Engineer: The target is a YARHG domain-containing protein from Cyanophyceae: MGYGWLSQRRITEAELDGRNALSLDLLRNAVFARHGRRFVNSTLQDYFNSQPWYTPRYNPEQFPARLLTPIERHNVDTILRYQERTGQRYF

The starting nanobody, numbered sequentially like the target, is: QVQLQESGGGLVQAGGSLRLSCAASGGTVSSYAVGWFRQAPGKEREFVAASTRSGGSTYYADSVRGRFTISRDNAKNTVYLEMNSLKPEDTAVYYCAATNNLDGMPEFQGEYKFWGQGTQVTVSS

Folding the sequences together gives this model.
């Protein structure tokens, strides 16, 4: 299942309840992967390489952050705030 | 665990220049992505500039591109923000921040684990 909904609507922190640290990290990084970001961490890169929708385009340091829409930026920030509050970072 | 201390803030006239320093201790700054953020009174903290690990890329907010330059001095374990052509809207407390997560997006403050206490920059018209 794709992560397209992260580009379609603004999420709330409450929607993240019940997810573990790995799921939260994958969710946040999927926003970048949808724009073709490659990853330094091999576990992240392997995960997204296994997704049929993933087309790598940019090395991590070359990823243009301005590709992110306001909805996507909101959702990345929301997940990061949730992770900071709960301590749930996998990577 | 790395600790960060900003210095170099002050009062400057519009059109002037300042150099901010972010001195690191308890860790080697060359291994970290380092970002500068600022917060004006009544506003949210916003991204200014970032340097990925030594030898990596630099990033700038559109509002400062061409006027500010981030650089590193690994021998001094210090990251600098050179600020030129300063405007009153650059008035803020400036924070440096660091993370060892190289997959973090440098413009998002939530990616950064370690933060300095801030230094005030005031630009008079």
């Amino acid at each position: 299942m794709g992560y397209g909904w992260l580009s379609q609507r603004r999420i709330t922190e409450a929607e993240l309840d019940g997810r573990n640290a790995l799921s939260l990290d994958l969710l946040r990084n999927a926003v970048f992967a949808r724009h073709g970001r490659r990853f330094v961490n091999s576990t992240l890169q392997d995960y997204f390489n296994s997704q049929p929708w993933y087309t790598p385009r940019y090395n991590p340091e070359q990823f243009p952050a301005r590709l992110l829409t306001p909805i996507e930026r909101h959702n990345v920030d929301t997940i990061l705030r949730y992770q900071e509050r709960t301590g749930q970072r996998y990577f | 665990q790395v600790q960060l201390q900003e210095s170099g803030g002050g009062l400057v006239q519009a059109g002037g220049s300042l150099r901010l320093s972010c001195a690191a201790s308890g860790g080697t700054v060359s291994s970290y992505a380092v970002g500068w953020f600022r917060q004006a009174p009544g506003k949210e903290r916003e991204f200014v500039a970032a340097s990925t690990r030594s030898g990596g890329s630099t990033y700038y907010a559109d509002s400062v591109r061409g006027r500010f330059t981030i650089s590193r001095d690994n021998a001094k374990n210090t990251v600098y923000l050179e600020m030129n052509s300063l405007k009153p809207e650059d008035t803020a407390v400036y924070y440096c921040a660091a993370t060892n997560n190289l997959d973090g997006m440098p413009e998002f403050q939530g990616e950064y684990k370690f933060w300095g206490q801030g230094t005030q920059v005031t630009v008079s018209s």

Analyst: All structures and binding effects discussed here are computed, not measured.

Engineer: What happens with G104->V and F108->V in the binder's CDR3?

Analyst: Predicted binding is greatly reduced. In the parent, G104 only grazes target R37, while F108 lies against target L68, R73, V76, D77 and L80. The variant has no reliable pose. Valine may be too short to fill the ring's place, but either replacement could be responsible.

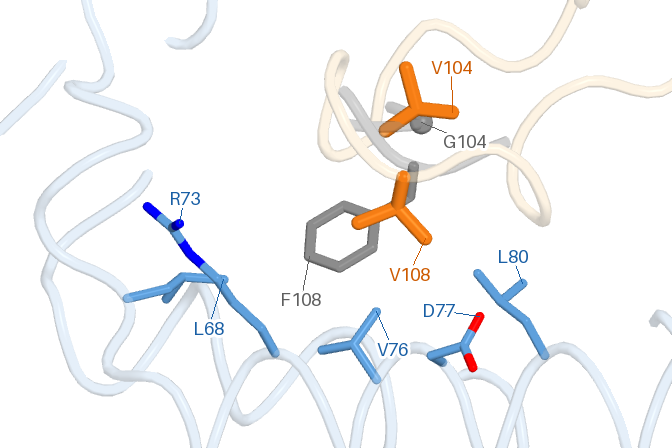
F108->V and G104->V near target L68, R73, V76 and L80, with old side chains gray, new ones orange and target residues blue. These views use one predicted model apiece and draw its polar contacts as dashes; the discussion ignores those that don't recur across predictions.

Engineer: What about D103->E and F108->Y in the same loop?

Analyst: This variant ranks far lower. Binder D103 forms a salt bridge with target R37, hydrogen-bonds to the backbone of V40 and N41, and rests against F39, V40 and L44. The variant cannot be placed with confidence. Glutamate's extra carbon or tyrosine's hydroxyl may disturb a close fit.

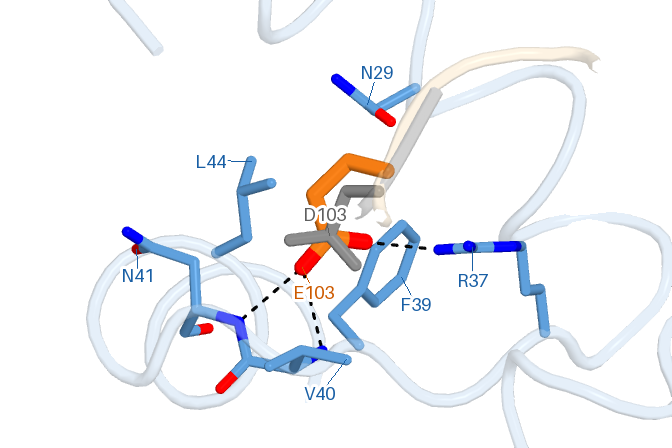
D103->E among target R37, F39, V40, N41 and L44.

Engineer: And G110->L, further along CDR3?

Analyst: Predicted binding is essentially unchanged, so the parent stays. Glycine scarcely reaches target L80 and R89, whereas leucine settles against L80 and R81. That added contact brings no clear benefit here.

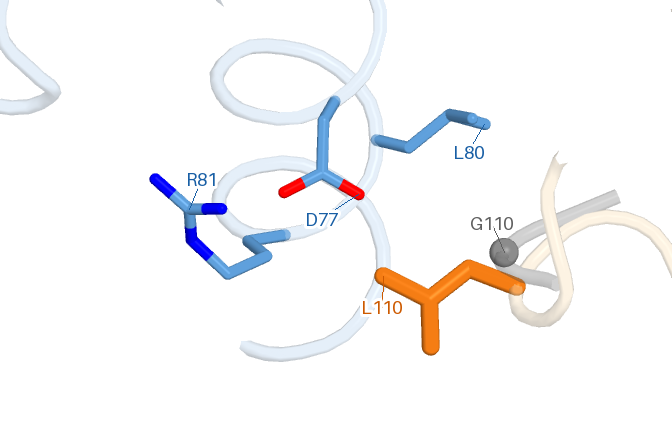
G110->L beside target D77, L80 and R81.

Engineer: Suppose G110->L comes with S57->T in CDR2.

Analyst: Predicted binding is improved, and this becomes the parent. L110 again meets target L80 and R81, and T57 keeps serine's hydrogen bond to the target E61 backbone. Nearby, binder S54 gains hydrogen bonds to E61, and binder Y59 shifts its bond from the backbone of target E61 to that of F63. Since leucine alone is neutral, threonine seems to matter, perhaps by settling CDR2, though it may need leucine alongside.

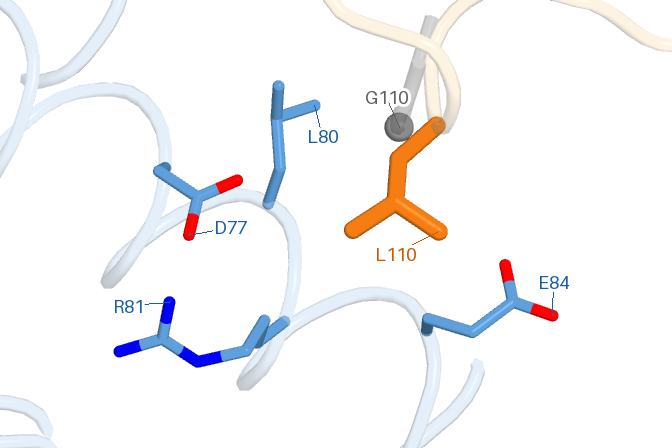
G110->L with target D77, L80, R81 and E84.

Engineer: How does E107->Y in CDR3 fare?

Analyst: It is predicted to be harmless, but is not carried forward. The salt bridge to target R73 gives way to ring packing against A65 and R73. Binder T52 also gains a hydrogen bond to target E61, and binder D103 regains its bridge to target R37, which this parent lacks. These gains may offset the loss.

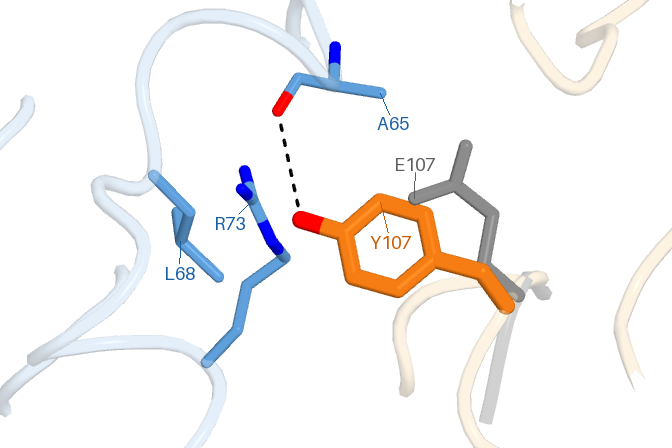
E107->Y near target A65, L68 and R73.

Engineer: What does D103->L do?

Analyst: The predicted effect is strongly negative, and no dependable pose emerges. Leucine resembles aspartate in shape, but its side chain cannot accept hydrogen bonds from the backbone of target V40 and N41. That suggests this site needs polar atoms as well as packing.

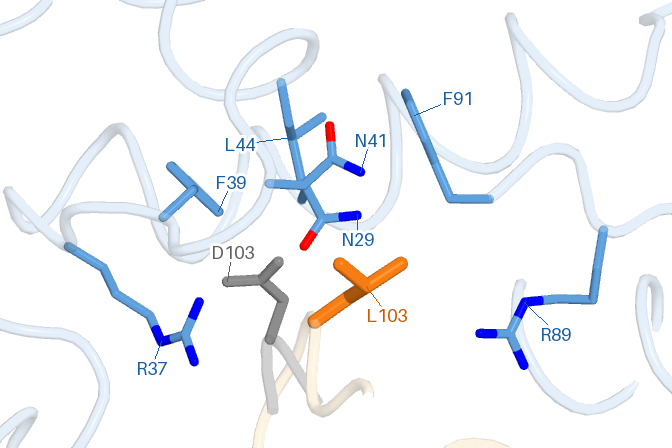
D103->L among target N29, R37, F39, N41 and L44.

Engineer: And G104->F?

Analyst: It is predicted to bind worse. Like glycine, the ring hardly meets target R37. Binder D103 trades its backbone hydrogen bond to R37 for packing and a salt bridge, while binder R53 loses its bridge to target E61 and binder S54 its backbone bond there. The bulk may shift the loops without adding useful contact of its own.

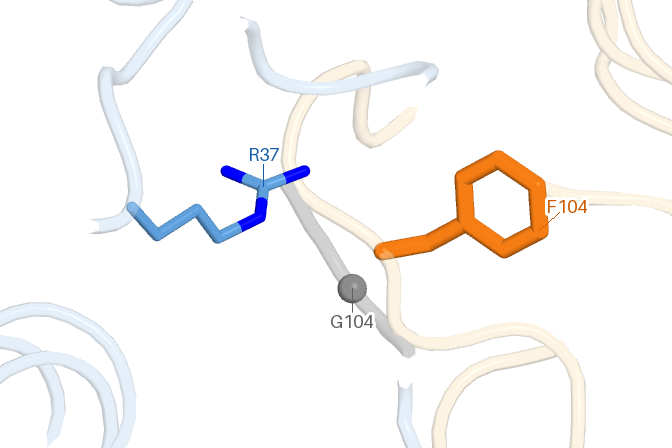
G104->F beside target R37.

Engineer: In CDR2, what comes of T52->F with S54->R?

Analyst: The pair ranks lower. F52 extends threonine's packing from target E61 to P60, but R54 gives up serine's hydrogen bonds to E61 and finds no lasting partner. The salt bridge from binder R53 to E61 also goes. Large side chains may fit poorly here, although neither replacement is isolated.

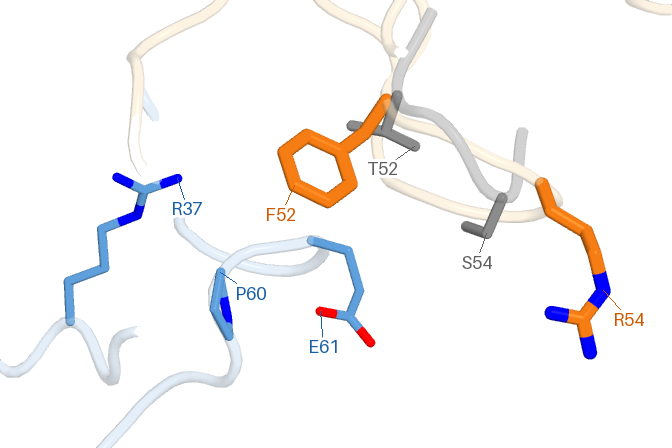
T52->F and S54->R near target R37, P60 and E61.

Engineer: How about S54->L with L110->A?

Analyst: Together they are predicted to be very harmful. L54 loses serine's hydrogen bonds to target E61, and binder R53 again loses its bridge. A110 still touches target L80 but no longer R81. Losses in both loops seem to outweigh new bonds from binder T52 and D103.

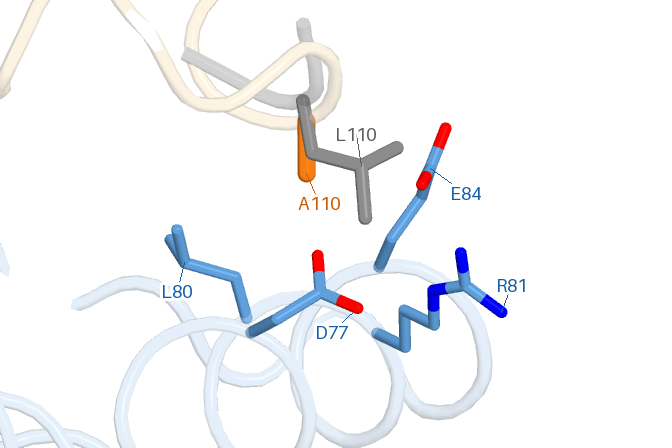
L110->A beside target D77, L80, R81 and E84.

Engineer: What is the effect of T52->G with G104->A?

Analyst: The variant ranks about level with the parent, which stays. G52 largely loses threonine's contact with target E61, and binder R53 and S54 lose their bonds to it. A104 only brushes target R37, as glycine does, while binder D103 gains a salt bridge there. The contacts do not readily explain why those losses cost so little.

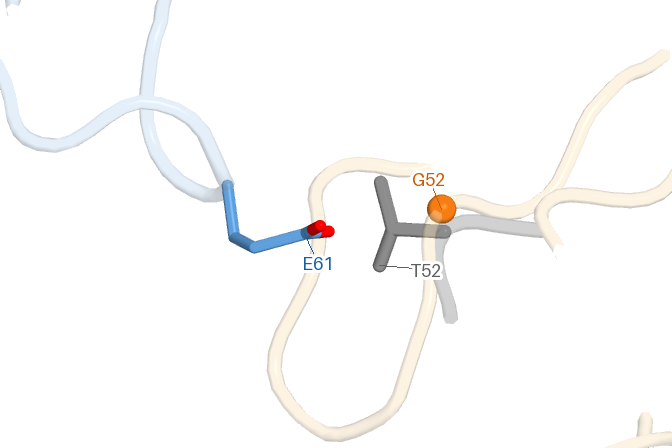
T52->G beside target E61.

Engineer: And R53->H in CDR2 with L102->V in CDR3?

Analyst: The predicted effect is neutral, and neither is kept. Histidine replaces the salt bridge to target E61 with hydrogen bonds and packing. V102 preserves leucine's backbone bond to target R37 and its contact with V40, and also reaches E61. Both appear to be workable substitutes, at least together.

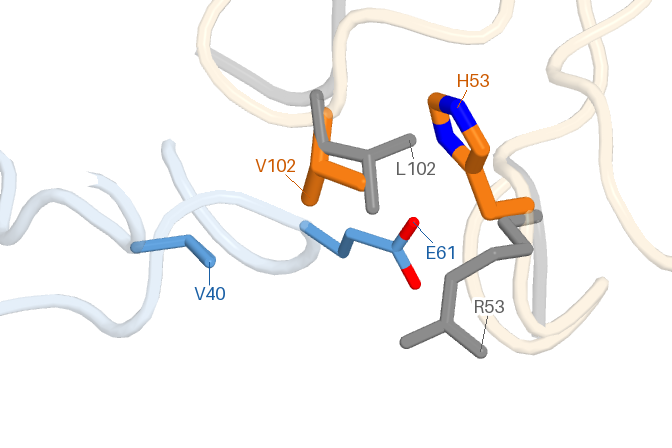
L102->V and R53->H near target V40 and E61.

Engineer: What does Y59->W in CDR2 give?

Analyst: Predicted binding is reduced. Tyrosine hydrogen-bonds to the target F63 backbone and leans on A65, whereas tryptophan only skims both. Binder S54 also loses its backbone bond to target E61. A larger ring apparently cannot stand in for a well-placed hydroxyl.

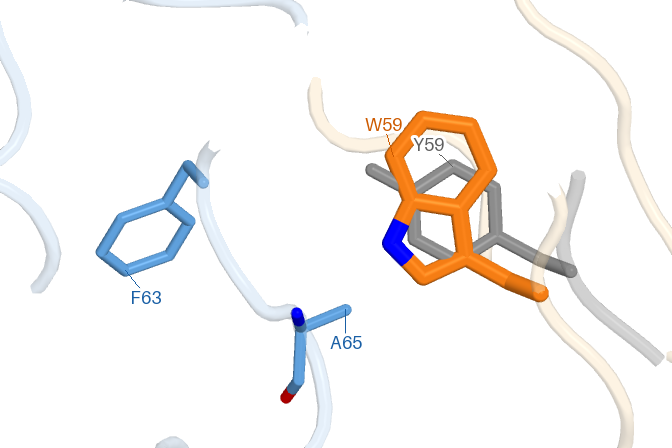
Y59->W beside target F63 and A65.

Engineer: What about G104->A alone?

Analyst: It is predicted to be helpful and joins the parent. The contacts do not show why: alanine stays at the fringe of target R37, and binder F108 loses contact with target D77. A methyl group may restrain the flexible loop without phenylalanine's bulk. The result also suggests that T52->G cancels this benefit in the earlier pair.

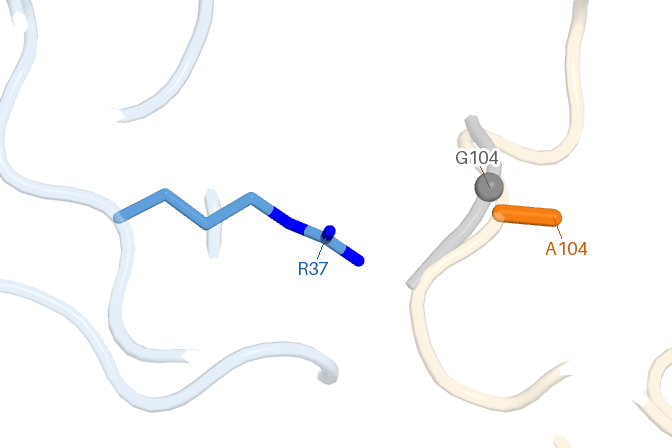
G104->A beside target R37.

Engineer: Suppose A104->G comes with E111->Q, also in CDR3.

Analyst: That variant is predicted to bind far worse, with no trustworthy pose. Binder E111 forms salt bridges with target R28 and R89 and rests on L80. Restoring glycine beside target R37 merely recreates the previous parent, which has a defined pose, so the collapse points to glutamine. The likely cause is the missing negative charge between the arginines.

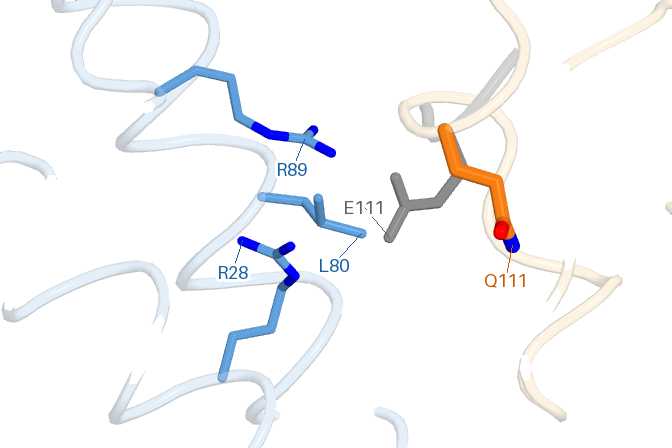
E111->Q, laid onto the earlier design's pose, near target R28, L80 and R89.

Engineer: How does M105->F in CDR3 compare?

Analyst: It ranks higher and becomes the parent. Methionine contacts target F32, R37, F63 and A65; phenylalanine keeps F32, F63 and A65 and exchanges R37 for L68. A rigid aromatic ring plausibly suits this hydrophobic patch. New hydrogen bonds also link binder A104 to target R37, and binder R53 and Y59 to target E61.

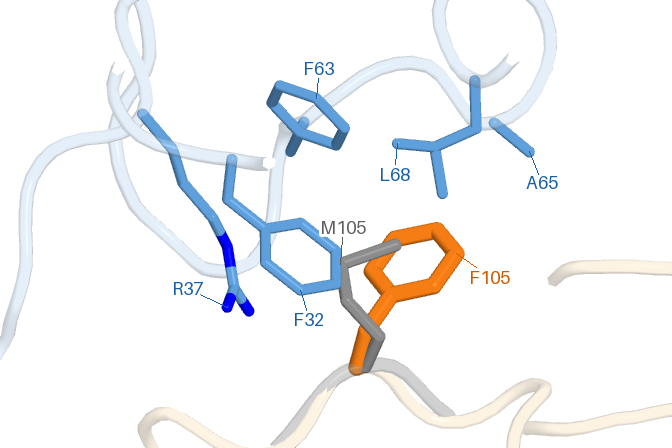
M105->F among target F32, R37, F63, A65 and L68.

Engineer: And S54->T with Y59->S?

Analyst: Predicted binding is sharply reduced. T54 retains serine's hydrogen bonds to target E61 and adds packing, but S59 loses tyrosine's bonds to the target E61 and F63 backbone and most of its contact with A65. Bonds around target R37 also rearrange. Serine's short reach at 59 is the likelier cause, though the pair leaves that unproven.

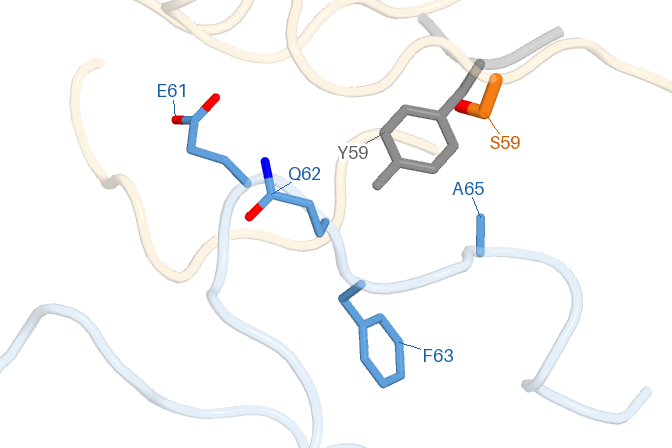
Y59->S near target E61, Q62, F63 and A65.

Engineer: Which design is best overall?

Analyst: The one carrying S57->T, G104->A, M105->F and G110->L, which is predicted to bind far better than the start: QVQLQESGGGLVQAGGSLRLSCAASGGTVSSYAVGWFRQAPGKEREFVAASTRSGGTTYYADSVRGRFTISRDNAKNTVYLEMNSLKPEDTAVYYCAATNNLDAFPEFQLEYKFWGQGTQVTVSS

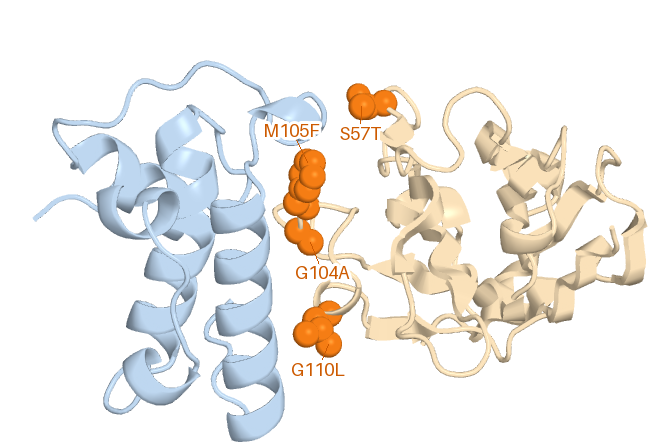
The final complex, with the target pale blue, the binder pale orange and side chains that differ from the start as orange spheres.

Engineer: What does this target want from a binder?

Analyst: The predictions favor a CDR3 that combines acidic anchors with aromatic packing. Binder D103 engages the backbone of target V40 and N41, and binder E111 pairs with target R28 and R89. Phenylalanines at 105 and 108 cover the target's hydrophobic surface around F32, F63, L68, V76 and L80. Alanine is favored at 104, and leucine at 110 in company with T57, while the charge at 107 appears replaceable.

In CDR2, they favor hydrogen bonding around target E61, with small hydroxyl side chains at binder 52, 54 and 57 and tyrosine at 59 to reach the target backbone. They argue against removing the acids at 103 or 111, putting a bulky ring at 104, or replacing Y59. Changing F108 or placing large side chains at 52 and 54 also looks unfavorable, though that evidence comes only from paired replacements.